# Side-chain swaps in an antibody Fv against a FeoA-like protein

Target, a ferrous iron transporter FeoA-like domain-containing protein from unclassified Candidatus Margulisiibacteriota: MFPLVMLNVGELAQVSEVFYRQTGDDVYLERLESMGIRSGREISVVTNNRNGPLVVLVGNSRIALARNIAKKIMVRRI

Starting Fv: VH: QVHLEESGGGLVKPGGSLRLSCVASGFTLDDYFMSWIRQAPGKGLEWLSYILGFGAFTSNADSMKGRFTISRDNARSSLYLQVHSLRVEDTAVYYCARLDQGDTNSGYFFLHWGQGTLVTVSS VL: QSALTQPPSASGTPGQRVTISCSGSSSNIGYNYVHWYQQLPGTAPKLLIYSNNKRPSGVPDRFSGSRSGTSASLAISGLRSEDEADYYCAAQGRDTVNWVFGTGTKVTVL

Structure prediction before any mutation:
């Protein structure tokens, strides 16, 4: 398990944990889940640049994540 | 200007404990992964651990074997390494470092280092 | 996690080209970027090369890096006395994303 923001571009991983539950932030958890980002889902990184959002692919959808949110998502490589 | 300053090193007997500190300035500590790296006299660099900006996730080298605990206090702009049950082989200079990225798909690297604090474990 | 393998030493005369190898595995160098650090005597390490072959601001272009397969190389062209230092490669592992450093190479300028 490691932070999603450390996944290299083009690598496939599975969402392992989202730390929003530890902060009690159920609104952001619901938003992530509505976009398809939840435990067990496959995810890959499209762009990972220092000065921009982390862009990920979940299913056929590209999702731009603010980096402060993306840092709370943990993955494992498949 | 990014600056990292370690402290808390010194002479300690085997079995002793120390708390190493790293005070950060010139950036918001919360935004960065931080790491500890050590170097025994005349030896190479050994990565010890990194910690996520809000402290919920840490990853540690096997060599720490539960004797070392990394932590951070973002309000004080400080990173800590608590070391317990010290052994002679833990004698080293201990560096704190900030993990950085380049502008495009670069991986992570240690761009900013402190000057280190020496821990000497001796009878 | 085993350290990346480097030769313990390398040497040259001023103006020569020196190369330093760094050997790893498919789970680190074969997968991830390689970075290089220079450590002058009595000082903290300094980033010299990142992302296999990129130089941070202030590093002269006589330093260059490459990666091929599970190995990486640092080259110093036009060797100077101030290049006498220890040099370390580093990479993250694939599965744990933990860092591993090379064993280090002492460069001596004759």
């Amino acid at each position: 398990m490691f932070p999603l923001v450390m996944l290299n571009v083009g690598e496939l991983a599975q969402v392992s944990e989202v730390f929003y539950r530890q902060t009690g932030d159920d609104v952001y958890l619901e938003r992530l889940e509505s976009m398809g980002i939840r435990s067990g889902r496959e995810i890959s990184v499209v762009t990972n640049n220092r000065n921009g959002p982390l862009v990920v692919l979940v299913g056929n959808s590209r999702i731009a994540l603010a980096r402060n949110i993306a840092k709370k998502i943990m993955v494992r490589r498949i | 200007q990014v600056h990292l300053e370690e402290s808390g090193g010194g002479l300690v007997k085997p079995g002793g404990s120390l708390r190493l500190s790293c005070v950060a300035s010139g950036f918001t500590l919360d935004d960065y992964f931080m790491s500890w790296i050590r170097q025994a006299p005349g030896k190479g660099l050994e990565w010890l651990s990194y910690i996520l900006g809000f402290g919920a996730f840490t990853s540690n080298a096997d060599s720490m074997k539960g004797r070392f605990t990394i932590s951070r206090d973002n309000a004080r702009s400080s990173l800590y390494l608590q070391v317990h049950s010290l052994r002679v082989e833990d004698t080293a200079v201990y560096y704190c470092a900030r993990l950085d990225q380049g502008d495009t798909n670069s991986g992570y690297f240690f761009l900013h280092w402190g000057q280190g604090t020496l821990v000497t474990v001796s009878s | 996690q085993s350290a990346l393998t480097q030769p313990p030493s390398a040497s040259g005369t001023p103006g020569q080209r020196v190369t330093i190898s760094c050997s790893g595995s498919s789970s680190n160098i074969g997968y991830n970027y390689v970075h290089w650090y220079q450590q002058l005597p009595g000082t903290a390490p300094k980033l010299l090369i990142y992302s296999n072959n990129k130089r941070p601001s202030g590093v002269p272009d006589r330093f260059s890096g490459s990666r091929s397969g599970t190995s990486a190389s640092l080259a110093i062209s036009g060797l100077r006395s101030e290049d006498e230092a220890d040099y370390y490669c580093a990479a993250q592992g694939r599965d744990t994303v933990n860092w591993v450093f090379g064993t280090g190479t002492k460069v001596t300028v004759l």

The site comprised the target's N-terminal stretch (M1 to E11), F19, the N48–R50 loop, helical R67, K71 and K72, and strand residues M74 and R77. Binder residues carry H: (heavy) or L: (light), target residues have no prefix, and numbering is sequential along each chain. All structures and binding effects were computed, not measured, and may be mistaken.

Each round was compared with the baseline, the best design up to that point.

## Round 1

The swaps were F to Y at position H:33 (CDR-H1) and R to N at position L:94 (CDR-L3). H:F33 had packed against P3, V5 and M6, while L:R94 lay against R77 and hydrogen-bonded to it through the backbone.

Our model suggested that the pair severely hindered recognition, and it was dropped. No reliable pose emerged. An added hydroxyl may have suited the nonpolar patch poorly, but neither swap was tested alone.

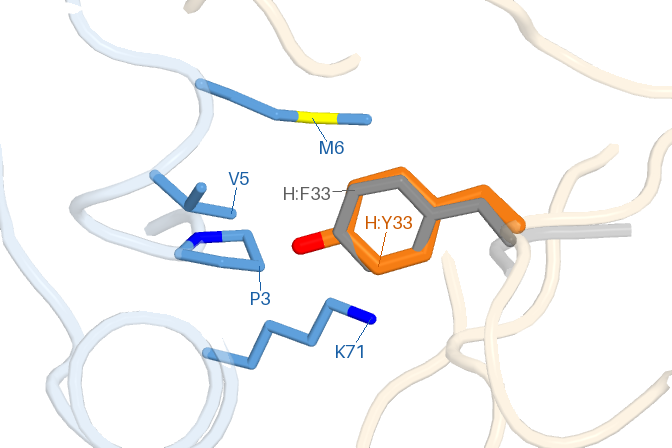
F to Y at H:33 near P3, V5, M6 and K71, with the old side chain gray, the new one orange and target residues blue. Only one of the repeated predictions is pictured each time, with dashes for its possible hydrogen bonds; only those that persist from model to model count as bonds in the text.

## Round 2

A to Q at position H:56 lengthened a CDR-H2 residue that rested on F19.

With this swap, predicted binding was roughly maintained, and the baseline stood. H:Q56 still met F19, which exchanged H:F54 for H:L52 as a partner, while H:Y50 reached P3. The rearrangements apparently balanced out.

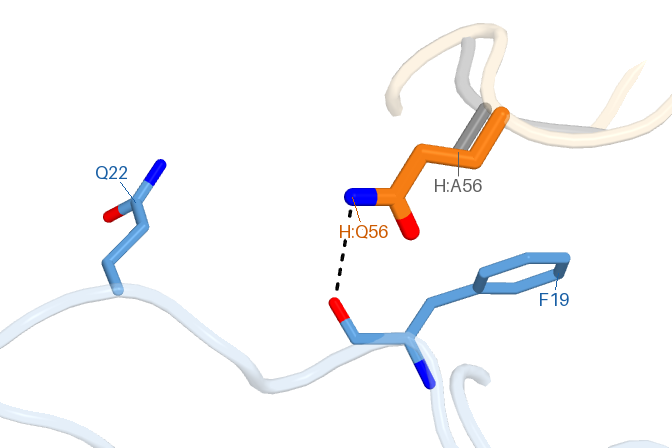
A to Q at H:56, with F19 and Q22.

## Round 3

N to H at position H:105 altered a CDR-H3 residue that packed on V9 and shared a backbone hydrogen bond with N48.

The variant was predicted to bind about as strongly and was not kept. Histidine retained V9 but lost the N48 bond, which seemed to matter little here.

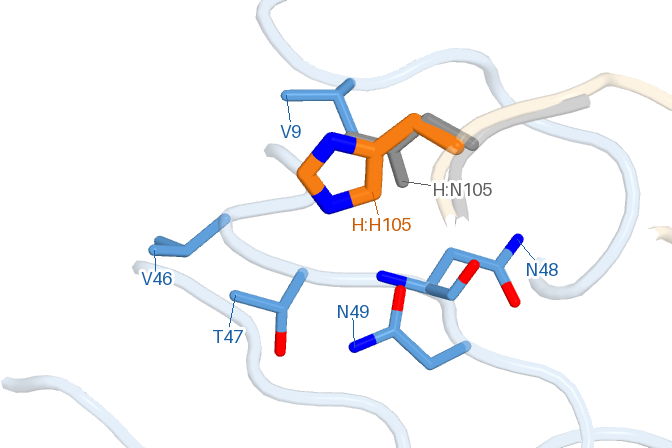
N to H at H:105, beside V9 and the V46–N49 stretch.

## Round 4

F to R at position H:57 replaced a CDR-H2 ring lying against M1, F19 and M74.

The target was expected to find this an essentially unchanged partner, so phenylalanine stayed. Arginine kept F19 and formed a salt bridge with E17, perhaps offsetting the lost methionine packing. Light-chain contacts also shifted, with L:Y31 releasing E11 and R77 and L:N32 bonding to R77.

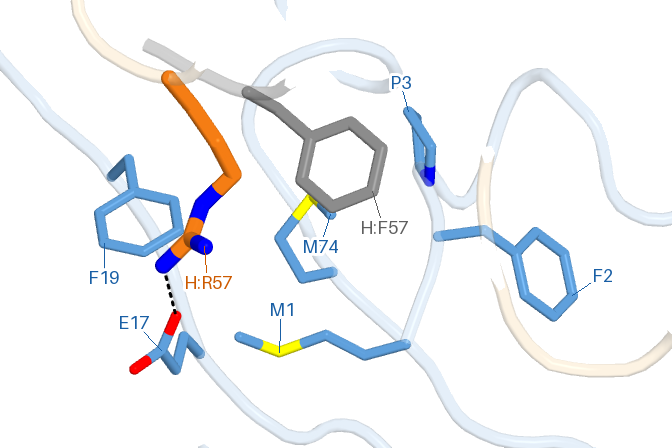
F to R at H:57, with M1, E17, F19 and M74 among the residues drawn.

## Round 5

D to V at position H:103 removed the CDR-H3 carboxylate that formed a salt bridge with R50.

The model had the binder holding the target about equally well, and the baseline was retained. Valine only grazed N49 and R50, suggesting that the bridge contributed little.

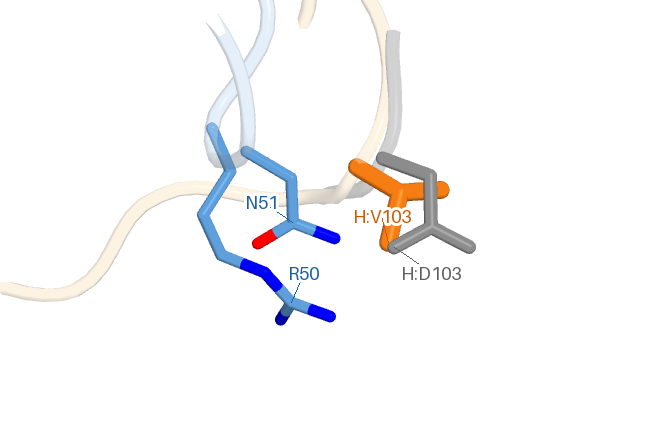
D to V at H:103, near R50 and N51.

## Round 6

A to T at position H:56 put a branched, polar side chain where alanine touched F19.

Our model suggested little effect on recognition, and alanine stayed. Threonine merely brushed Q22, and both it and H:F54 lost F19. Together with round 2, this pointed to a tolerant edge of the interface.

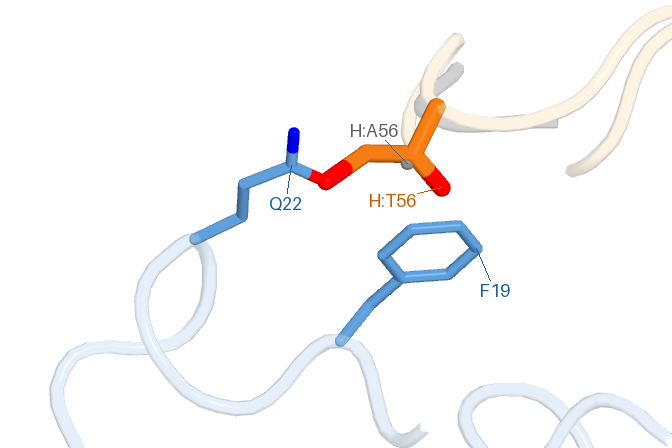
A to T at H:56, with F19 and Q22.

## Round 7

G to D at position H:102 added an acidic side chain in CDR-H3, where glycine had scarcely reached R50.

With this swap, predicted binding was enhanced, and it became the baseline. Aspartate itself hardly touched R50, but its neighbours changed: H:Q101 gained a backbone hydrogen bond to R50, and H:S106 packed on M6 and bonded to N8. H:N105 lost V9, and H:Y108 lost its bond to the V5 backbone. Replacing flexible glycine may have settled the loop into a better shape.

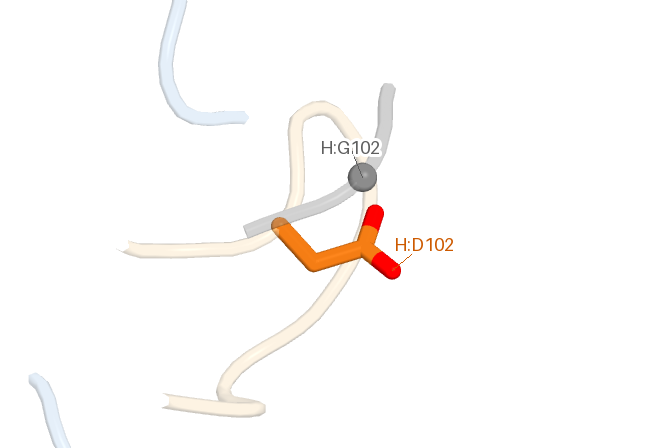
G to D at H:102, with no target residue close enough to be drawn.

## Round 8

Q to E at position H:101 charged a CDR-H3 residue that hydrogen-bonded to N48 and R67 and lay against R50, bonding to it through the backbone.

The variant was predicted to bind far less strongly and was discarded. Glutamate kept the R50 contacts and formed a salt bridge with R67, but lost the N48 bond. Glutamine's amide can both donate and accept hydrogen bonds, whereas a carboxylate only accepts and is costly to shield from water. The bridge probably could not repay those costs.

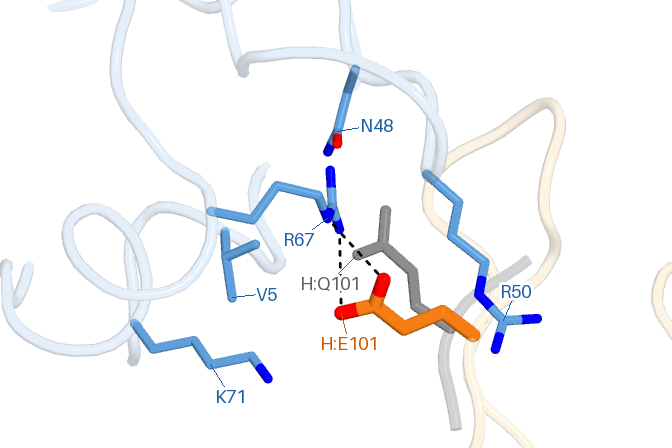
Q to E at H:101, among V5, N48, R50, R67 and K71.

## Round 9

F to W at position H:33 enlarged the ring that now packed against P3, V5, M6 and K71.

The target was expected to find this a much looser partner, so phenylalanine remained. The model could not place the complex with confidence. Since tryptophan is also aromatic, a snug space that limited ring size seemed the likely cause.

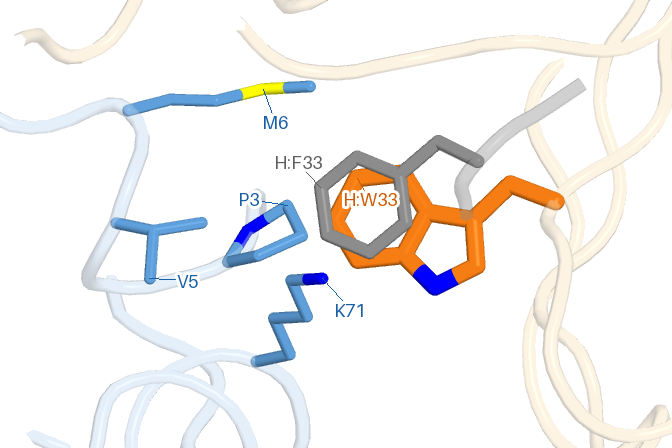
F to W at H:33, with P3, V5, M6 and K71.

## Round 10

Y to N at position H:108 replaced the CDR-H3 ring covering V5 and M6.

The model had the binder holding the target far worse, and the swap was set aside. No dependable pose was found. A short, polar amide presumably could not cover these hydrophobic residues as tyrosine had.

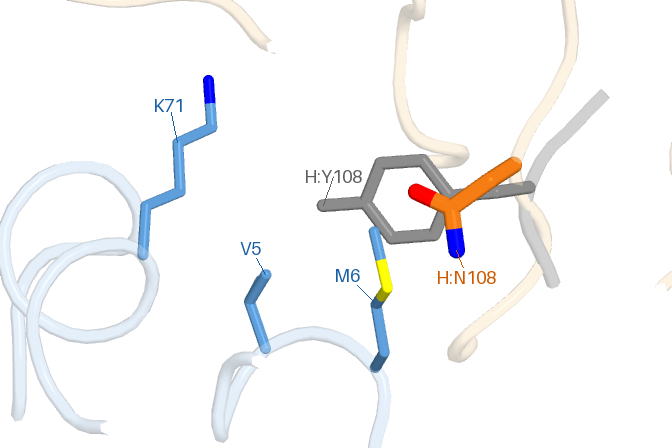
Y to N at H:108, with V5, M6 and K71.

## Round 11

F to E at position H:54 put an acid in place of a CDR-H2 ring resting on F19 and K72.

Our model suggested that recognition was largely unaffected, and the baseline held. Glutamate made only glancing contact with R21 and Q22, so the ring's packing appeared dispensable.

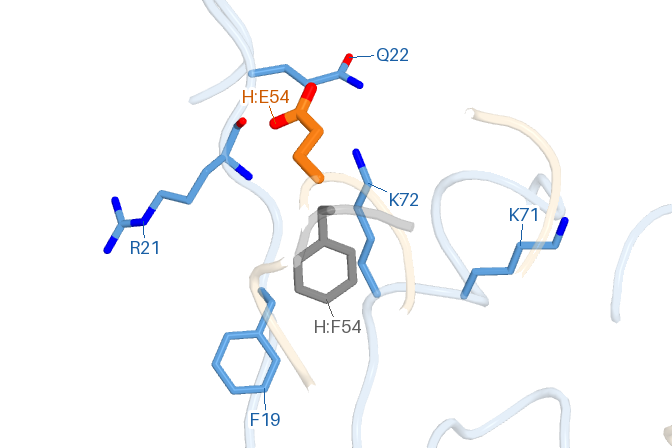
F to E at H:54, with F19, R21, Q22, K71 and K72.

## Round 12

D to E at position H:103 lengthened the acid that engaged R50 through a salt bridge and a backbone-to-backbone hydrogen bond.

With this swap, predicted binding was enhanced, and it was carried forward. The backbone bond persisted while the salt bridge disappeared. The contacts did not explain the gain, though they agreed with round 5 that the bridge was unnecessary.

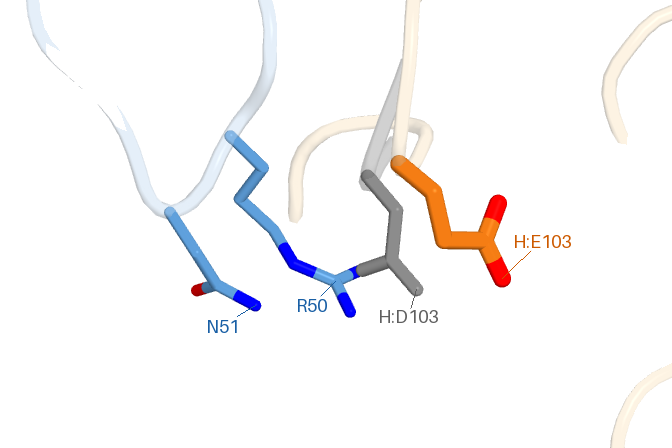
D to E at H:103, near R50 and N51.

## Round 13

F to G at position H:54 accompanied Q to F at position H:101. The old ring had packed on F19 and K72, and the glutamine had bonded to N48, R50 and R67.

The variant was predicted to bind far less strongly, lacked a trustworthy pose and was dropped. Rounds 8 and 11 made the lost glutamine amide the likelier cause, although glycine could also have loosened CDR-H2.

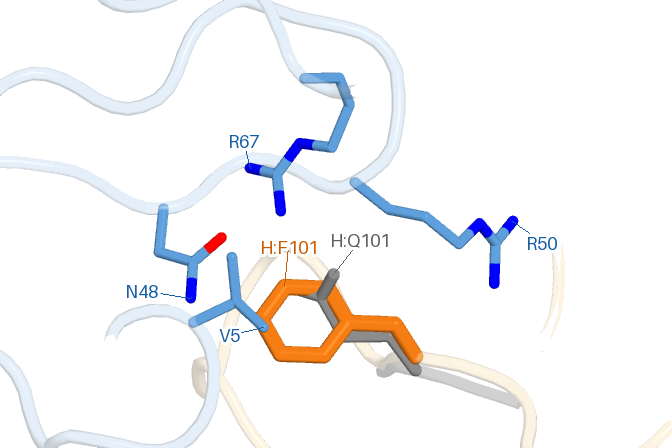
Q to F at H:101, laid onto the baseline pose, with V5, N48, R50 and R67.

## Round 14

The swaps were F to D at position H:33 and Y to L at position H:108. Both rings had covered V5 and M6, with H:F33 also reaching P3 and K71.

The target was expected to find this a much looser partner, and neither swap was kept. The pose was uncertain. Losing both rings while bringing a charge to a nonpolar patch was a plausible cause, but the effects could not be separated.

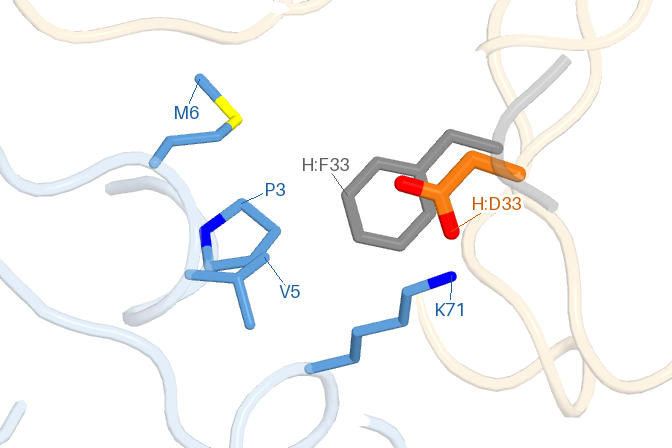
F to D at H:33, with P3, V5, M6 and K71.

## Round 15

L to Y at position H:52 (CDR-H2) came with Y to T at position H:108. Leucine had rested on P3, and tyrosine on V5 and M6.

The model had the binder holding the target far worse, with no convincing pose, so the baseline stood. Losing the H:108 ring might have sufficed, as in round 10, though crowding at H:52 was also possible.

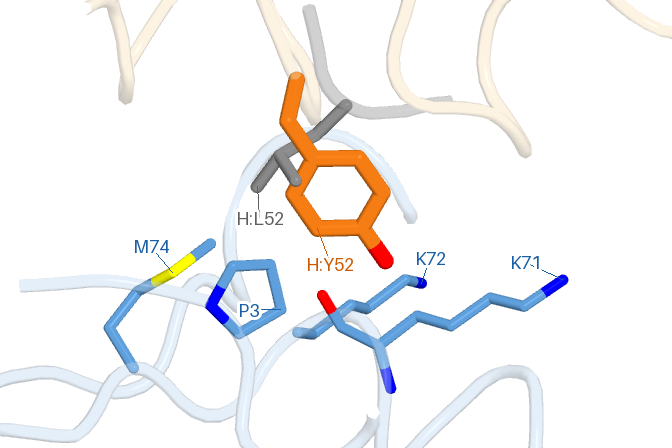
L to Y at H:52, with P3, K71, K72 and M74.

## Round 16

Q to R at position L:92 and R to Y at position L:94 were made together in CDR-L3. L:Q92 had only skimmed M6. L:R94 had packed on R77 and bonded to it through the backbone, bringing like charges close.

Our model suggested that the pair enhanced recognition, and both joined the baseline. L:R92 packed on F2 and M6 and bonded to the M6 backbone, though its own charge sat near R77. L:Y94 preserved the R77 contacts without a charge. L:D95 engaged M1 and F2, and L:N32 bonded to R77, while L:Y31 released E11 and R77. A closer fit to the N-terminal stretch may have helped, but neither swap could be credited alone.

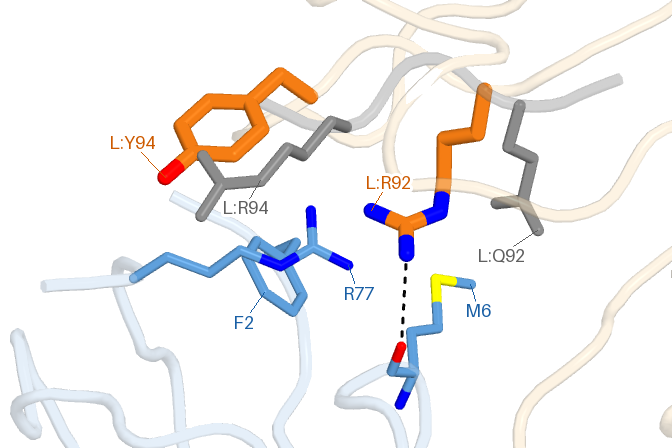
Q to R at L:92 and R to Y at L:94, with F2, M6 and R77.

## Round 17

L to D at position H:52 replaced a leucine that by now only grazed K71.

With this swap, predicted binding was enhanced, and it was kept. Aspartate had no persistent target contact. Elsewhere, H:S106 switched its hydrogen bond from N8 to N48, and L:V97 lost P3. General attraction to nearby lysines was conceivable, but the contacts gave no clear explanation.

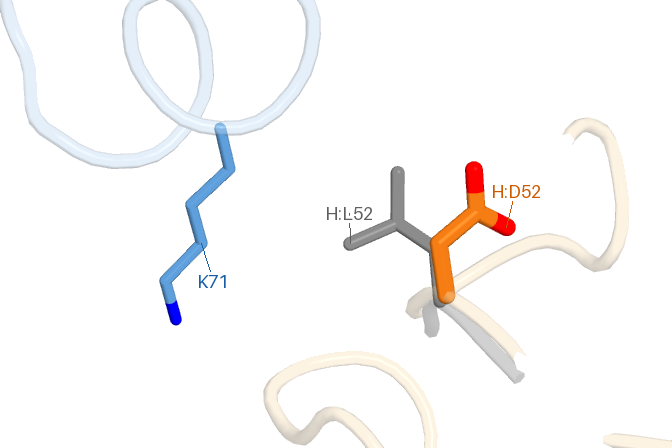
L to D at H:52, with K71.

## The final design

The round 17 variant was the best overall: VH: QVHLEESGGGLVKPGGSLRLSCVASGFTLDDYFMSWIRQAPGKGLEWLSYIDGFGAFTSNADSMKGRFTISRDNARSSLYLQVHSLRVEDTAVYYCARLDQDETNSGYFFLHWGQGTLVTVSS VL: QSALTQPPSASGTPGQRVTISCSGSSSNIGYNYVHWYQQLPGTAPKLLIYSNNKRPSGVPDRFSGSRSGTSASLAISGLRSEDEADYYCAARGYDTVNWVFGTGTKVTVL

It carried H:D52, H:D102, H:E103, L:R92 and L:Y94. Its interface was modelled with confidence, and its predicted binding was far better than that of the starting Fv.

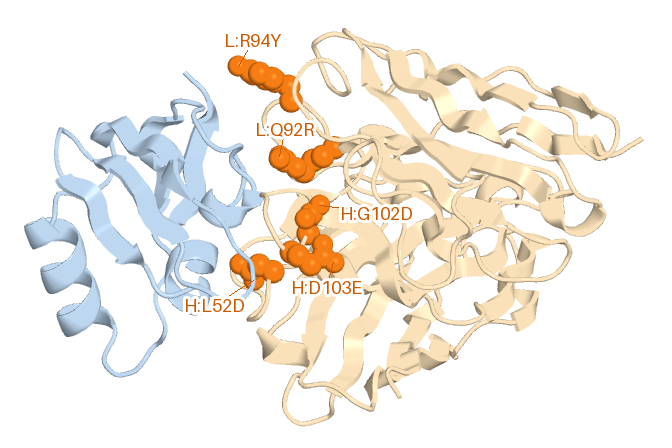
The final complex, with the target pale blue, the binder pale orange and side chains that differ from the start as orange spheres.

## What the target wants

The predictions favored aromatic cover over the P3, V5 and M6 patch, from phenylalanine at H:33 and tyrosine at H:108, and a neutral glutamine at H:101 linking N48 and R67. Around these, they favored aspartate at H:52 and H:102 and glutamate at H:103, none of which needed a salt bridge. On the light chain, they favored L:R92 against M6 together with L:Y94 against R77. H:54, H:56, H:57 and H:105 tolerated the single swaps tried.

The predictions argued against a bulkier ring at H:33, a small polar residue at H:108 and an acid at H:101. Although the site was rich in arginine and lysine, nonpolar fit and well-placed hydrogen bonds appeared to matter more than pairing charges directly.